The target is a CXE carboxylesterase from Solanum: MDLTNPESSQVIYDVPIFFKVYKNGLIERYRKHDFAPPSNNSVTGVRSKDIVIVPENNVTVRLYLPKITQNDQKFPLLVYFHGGGFVIESAFSTYYDSYLHSVAAETNVIAVSIEYRLAPEHKIPACYDDSWAVMKWVSQGSEPWLKSYADFSRVFLSGK

The starting design is a 63-residue minibinder: MILAFFHNGYLIIERLDGDDLKVVKVIDMKDATEVNAAVSSDGKSVLVFYKKDGKLKSDEYEL

Predicted structure:
Amino acid sequence: MDLTNPESSQVIYDVPIFFKVYKNGLIERYRKHDFAPPSNNSVTGVRSKDIVIVPENNVTVRLYLPKITQNDQKFPLLVYFHGGGFVIESAFSTYYDSYLHSVAAETNVIAVSIEYRLAPEHKIPACYDDSWAVMKWVSQGSEPWLKSYADFSRVFLSGK
Amino acid sequence: MILAFFHNGYLIIERLDGDDLKVVKVIDMKDATEVNAAVSSDGKSVLVFYKKDGKLKSDEYEL
């Protein structure tokens, strides 16, 4: 976005603690995220990876697989919706990544963290549509980690 | 619909059936912090995540 025009760079809306909207339509969020990539953690044995669920909208999940310690092991499945009132935060932030890593490592669940589209760029109900798309994808159970290790009789939903 | 909230050290689970909102479970969490509830997709159980003695734990409760 070109911010060389002073009038186009002026703040026209300031929503305290969430974001500013500039005259040129740019949205700058107050909370800056440090982002974490998916990982294979040798200390905990937890592996994570990203999967694009709806390519046209880049709706993505991060999967967390706990350490496999037994043949034919199955884990409960936790579907997790990050906080931020649908306007801030990210599933890929170090905060949510660290939390769900710990959940997988310490409570032995597979976690599915949803990176849903945010307002105001994507008006509500886009975030609900994205979450529903992920839920349908989960129920299909065809993703290799889910197919191999998820106990689909024990699916849990948590959100902020 | 299942609602969960924390009050005075208790995690309180309520079910909304039509116009009726009824308490279906009360879980003592007075010795825990960072309490989070995850409701099962069929609405028949809740998985509760919490921290106790510096460790992250979970317990499952039937509703």

The target site spans strand residues L78 and V155 to S158, helix residues Y99, S102, V103, E106, T107 and M135, and loop residues P76, V109 and R154. All structures and binding outcomes here are computed, not measured. Each step swaps binder residues in the running best, initially the starting design, and the residues they touch are the target's.

Step 1. The starting design has no reliable docked position, so the contacts of its F49 and S58 are unknown. Is F49Y/S58D predicted to improve binding, or to be a liability?

Prediction: It's a liability, and is dropped. The binder's placement remains uncertain, so contacts cannot explain why.

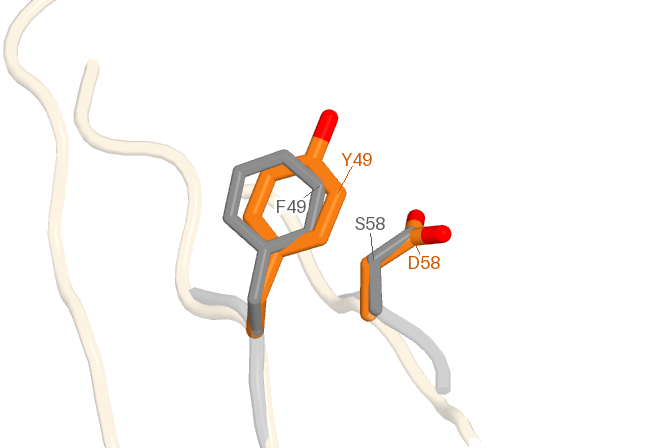
F49Y/S58D, with the old binder overlaid on the new pose: old side chains are gray, new ones orange, and target residues, blue elsewhere, are too distant to draw. Dashes in these pictures mark polar contacts in a single prediction; a bond that most other predictions lack is treated as absent in the text.

Step 2. Binder L47, on strand 5, likewise has no known partners. What would you expect L47M to do to binding strength, if anything?

Prediction: Probably strengthen it, so L47M is kept. The binder now docks convincingly, with M47 against target P76 and F156. Flexible, unbranched methionine may fit between these nonpolar rings better than leucine.

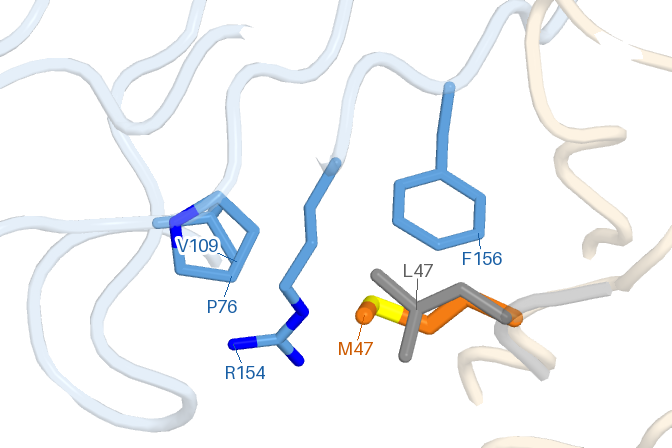
L47M with target P76, V109, R154 and F156.

Step 3. Binder F49, on strand 5, now rests against L78, V103 and T107. True or false: F49Y would outperform the running best in modelled binding.

Prediction: False, it would badly underperform, and F49 stays. The binder loses its defined placement, perhaps because the added hydroxyl is costly to bury in a largely nonpolar patch.

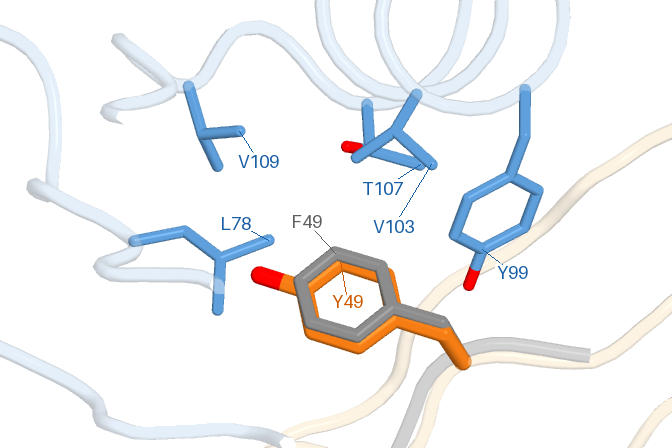
F49Y with target L78, V103, T107 and V109.

Step 4. Binder M47 touches P76 and F156. Can M47Y be expected to out-bind the running best?

Prediction: No, it falls far short, and M47 stays. Docking becomes uncertain. A rigid, polar-tipped ring probably cannot fit where methionine bends.

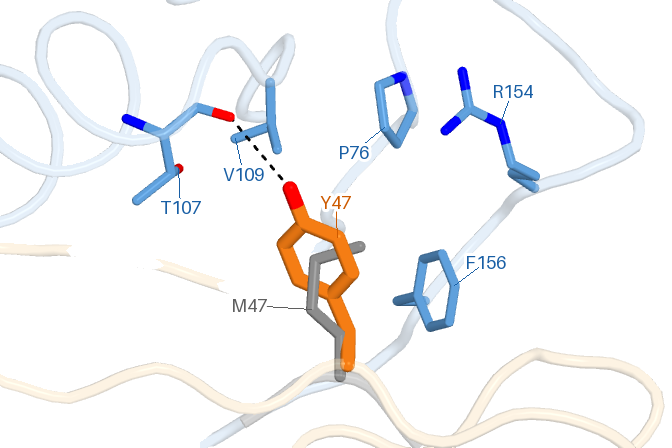
M47Y with target P76, V109 and F156.

Step 5. Binder S40, on strand 4, meets F156, while S58, on strand 6, meets T107. Does S40I/S58L improve predicted recognition of the target?

Prediction: No, recognition worsens sharply, and both serines stay. No dependable complex emerges. Either larger side chain may crowd a closely fitting surface.

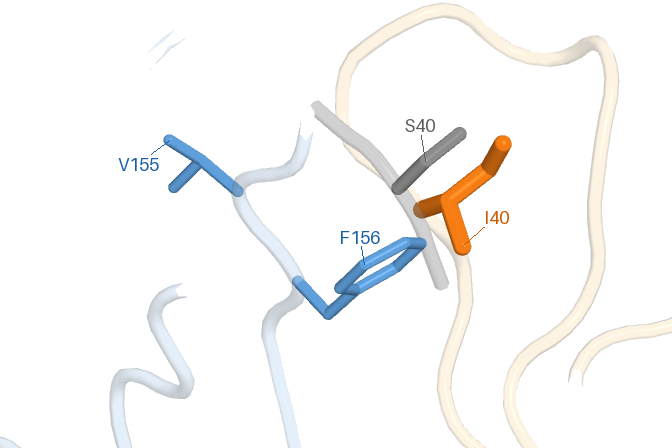
S40I with target V155 and F156.

Step 6. Binder F49 contacts L78, V103 and T107, and K55, on strand 6, grazes E106. Does F49S/K55G improve computed binding, or is it a liability?

Prediction: It's a severe liability, and is discarded. The binder has no clear seat. Serine probably sacrifices nonpolar packing, though glycine may also loosen its strand.

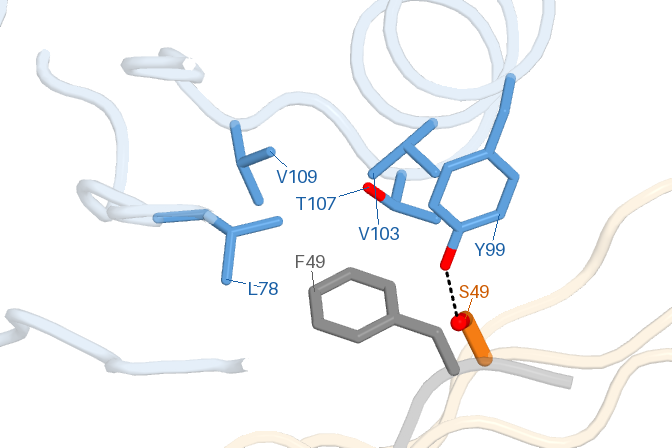
F49S with target L78, V103 and T107.

Step 7. On strand 6, binder L56 touches S102, V103 and E106, with a backbone hydrogen bond to E106, and S58 touches T107. What would you expect L56Y/S58A to do to binding?

Prediction: Probably strengthen it, and both swaps carry forward. Y56 retains leucine's contacts and adds Y99, while A58 still meets T107. The ring's longer reach across the helix is a plausible reason, although alanine may contribute.

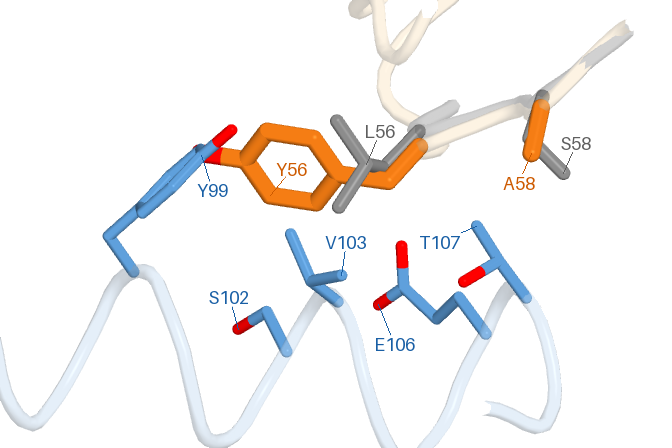
L56Y/S58A with target Y99, S102, V103, E106 and T107.

Step 8. Binder N36, on strand 4, hydrogen-bonds to Y99, and S45, on strand 5, brushes F156. True or false: N36E/S45V would outperform the running best in predicted binding.

Prediction: False, the two would roughly tie, so neither swap is kept. E36 hydrogen-bonds to Y80 and S158 and lies against Y80, Y99 and K160, while V45 presses on F156. Binder S41 and E60 lose their packing with V155 and F156, respectively, possibly offsetting these gains.

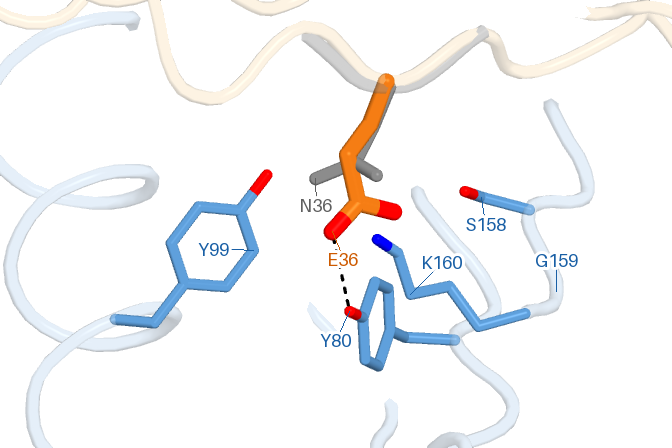
N36E with target Y80, Y99, S158 and K160.

Step 9. Binder N36 still bonds to Y99. Can N36E alone be expected to out-bind the running best?

Prediction: No, it about ties, and N36 stays. E36 hydrogen-bonds to Y80, Y99 and S158, touches both tyrosines and K160, and forms a salt bridge with that lysine. The cost of stripping water from charged groups may cancel the benefit.

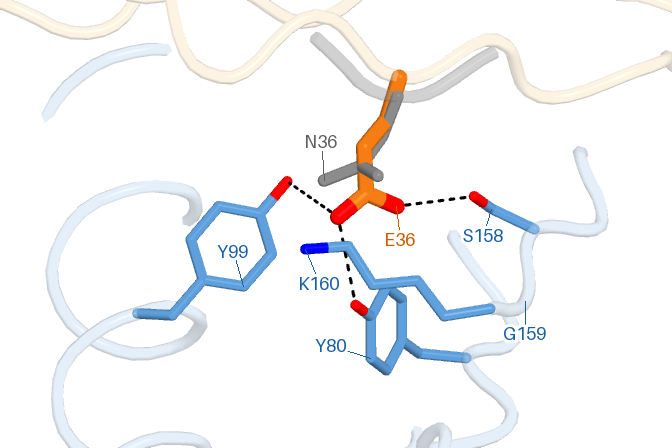
N36E with target Y80, Y99, S158 and K160.

Step 10. Binder V39, on strand 4, shares a backbone hydrogen bond with L157. Does V39F confer improved recognition in the model?

Prediction: No; recognition is essentially unaffected, and V39 stays. The bond persists, though binder S41 loses its packing against V155. A contact between backbones probably depends little on the side chain.

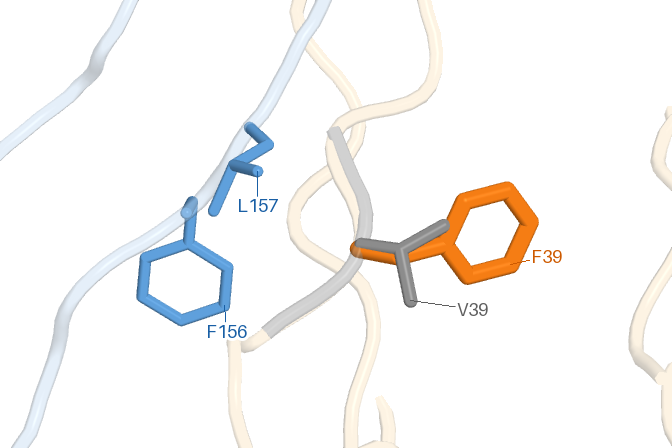
V39F with target F156 and L157.

Step 11. Binder V39 pairs with L157, and A58 sits against T107. Does V39L/A58H improve predicted binding, or is it a liability?

Prediction: It's a liability, and is dropped. L39 keeps the pairing, and H58 touches T107 and hydrogen-bonds to its backbone, but binder F49 loses contact with T107. Histidine's bulk may disturb nearby packing, though neither swap is tested alone.

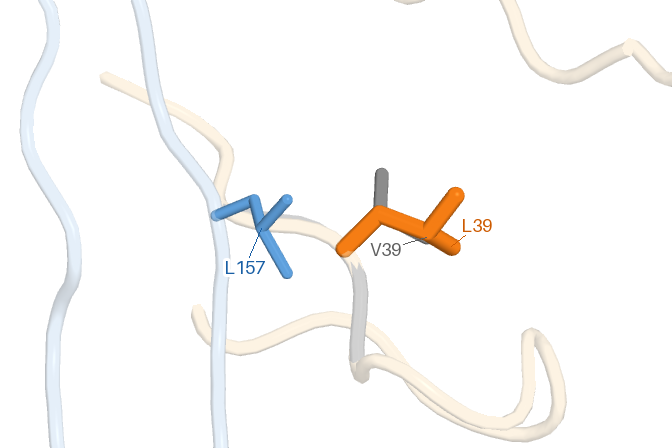
V39L with target L157.

Step 12. Binder A38, on strand 4, lies against F156 and S158, next to V39's bond with L157. What would you expect A38I/V39L to do to binding strength?

Prediction: Probably weaken it greatly, so neither swap is kept. No trustworthy docking remains. Since position 39 tolerates phenylalanine, the likelier cause is isoleucine at 38 wedging the two proteins apart.

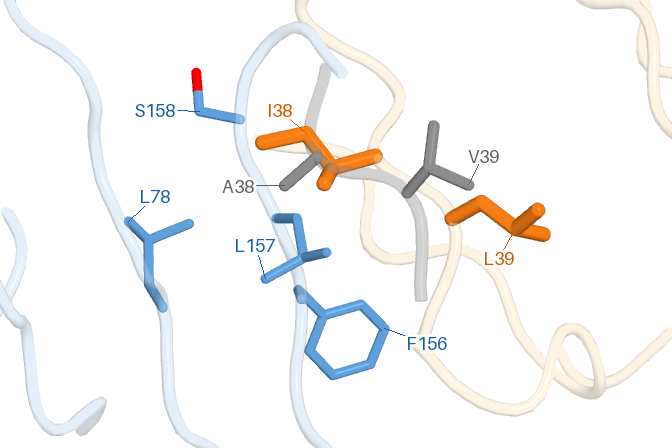
A38I/V39L with target L78, F156, L157 and S158.

Step 13. Binder L16, on strand 2, has no lasting target contact, while S41, in a loop, touches V155 and bonds to it backbone to backbone. True or false: L16K/S41V would outperform the running best in computed binding.

Prediction: True, it would, and both swaps are kept. V41 preserves those contacts and adds L157, although binder A38 loses F156. K16 makes no consistent contact, so valine's extra nonpolar packing is the likelier, but unproven, explanation.

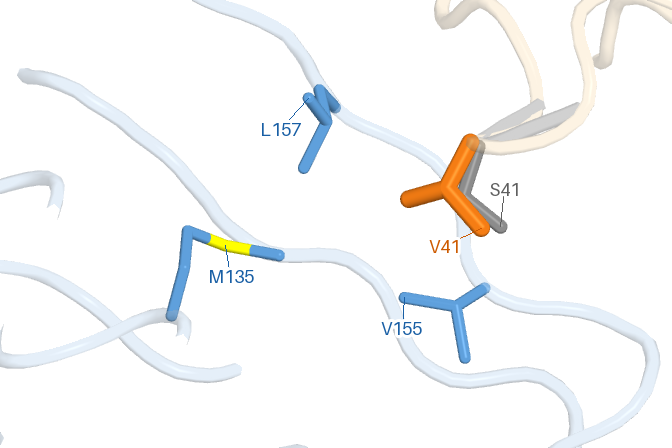
S41V with target M135, V155 and L157.

Step 14. Binder E34, in a loop, skims Y99, while Y56 covers Y99, S102, V103 and E106. Can E34L/Y56K be expected to out-bind the running best?

Prediction: No, it falls far short and is discarded. L34 finds no stable partner. K56 retains the E106 contacts and hydrogen-bonds to S102 but leaves Y99 and V103, and binder F49 loses a contact it had acquired with V109. Removing the ring from the helix probably matters most.

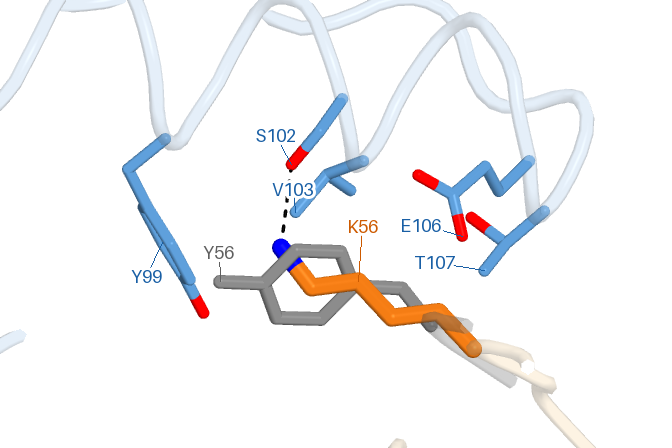
Y56K with target Y99, S102, V103 and E106.

Step 15. Binder A4, on strand 1, has no regular target partner, and F49 touches L78, V103, T107 and V109. Does A4T/F49I improve predicted recognition?

Prediction: Yes, recognition improves, and both swaps are kept. T4 also lacks a partner, and I49 touches only L78 and V103, but binder A38 regains F156 and M47 gains V109. Smaller isoleucine may let its neighbors settle closer, though T4 could help indirectly.

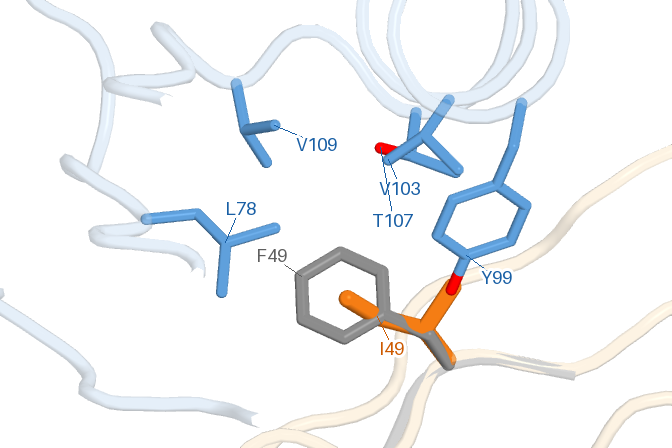
F49I with target L78, V103, T107 and V109.

Step 16. Binder V23, on strand 3, makes no persistent target contact, and N36 bonds to Y99. Does V23I/N36E improve modelled binding, or is it a liability?

Prediction: Neither; it's about neutral, and is not adopted. I23 gains no lasting contact, while E36 hydrogen-bonds to Y80, Y99 and S158 and leans on Y80. Again, the new bonds may merely replace bonds to water.

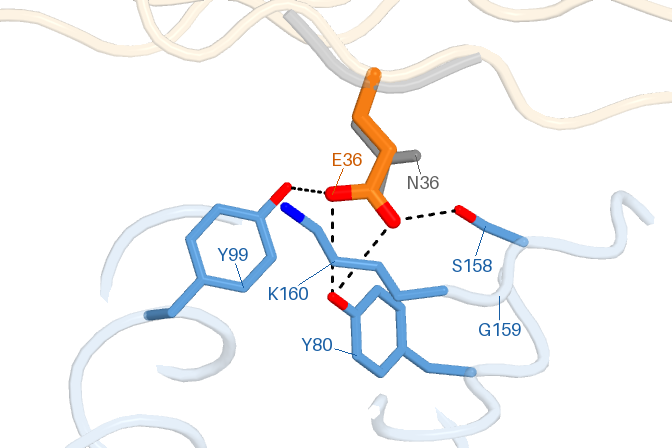
N36E with target Y80, Y99, S158 and K160.

The overall best carries A4T/L16K/S41V/L47M/F49I/L56Y/S58A, has a confidently modelled interface, and is predicted to bind far better than the start: MILTFFHNGYLIIERKDGDDLKVVKVIDMKDATEVNAAVSVDGKSVMVIYKKDGKYKADEYEL

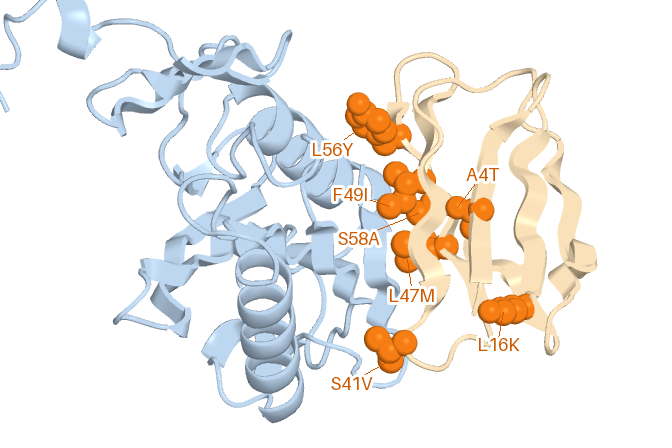
The final complex, with the target pale blue, the binder pale orange and side chains that differ from the start as orange spheres.

Against this target, the predictions favor a binder that pairs with the V155 to S158 strand and packs nonpolar side chains beside it. Binder V39 and V41 supply the backbone bonds, with V41 also covering V155 and L157. Position 47 favors flexible methionine against P76, V109 and F156, position 49 a hydrophobic residue such as isoleucine against L78 and V103, and position 56 tyrosine across the helix from Y99 to E106. Small side chains appear to suit binder positions 38, 40 and 58. Binder N36 adds a hydrogen bond to Y99, and E60 a salt bridge with R154.

The predictions disfavor tyrosine at binder positions 47 and 49. On the weaker evidence of paired swaps, they also disfavor serine at 49, lysine at 56, and bulk at 38, 40 or 58. Extra polar contacts from glutamate at 36 bring no clear predicted gain.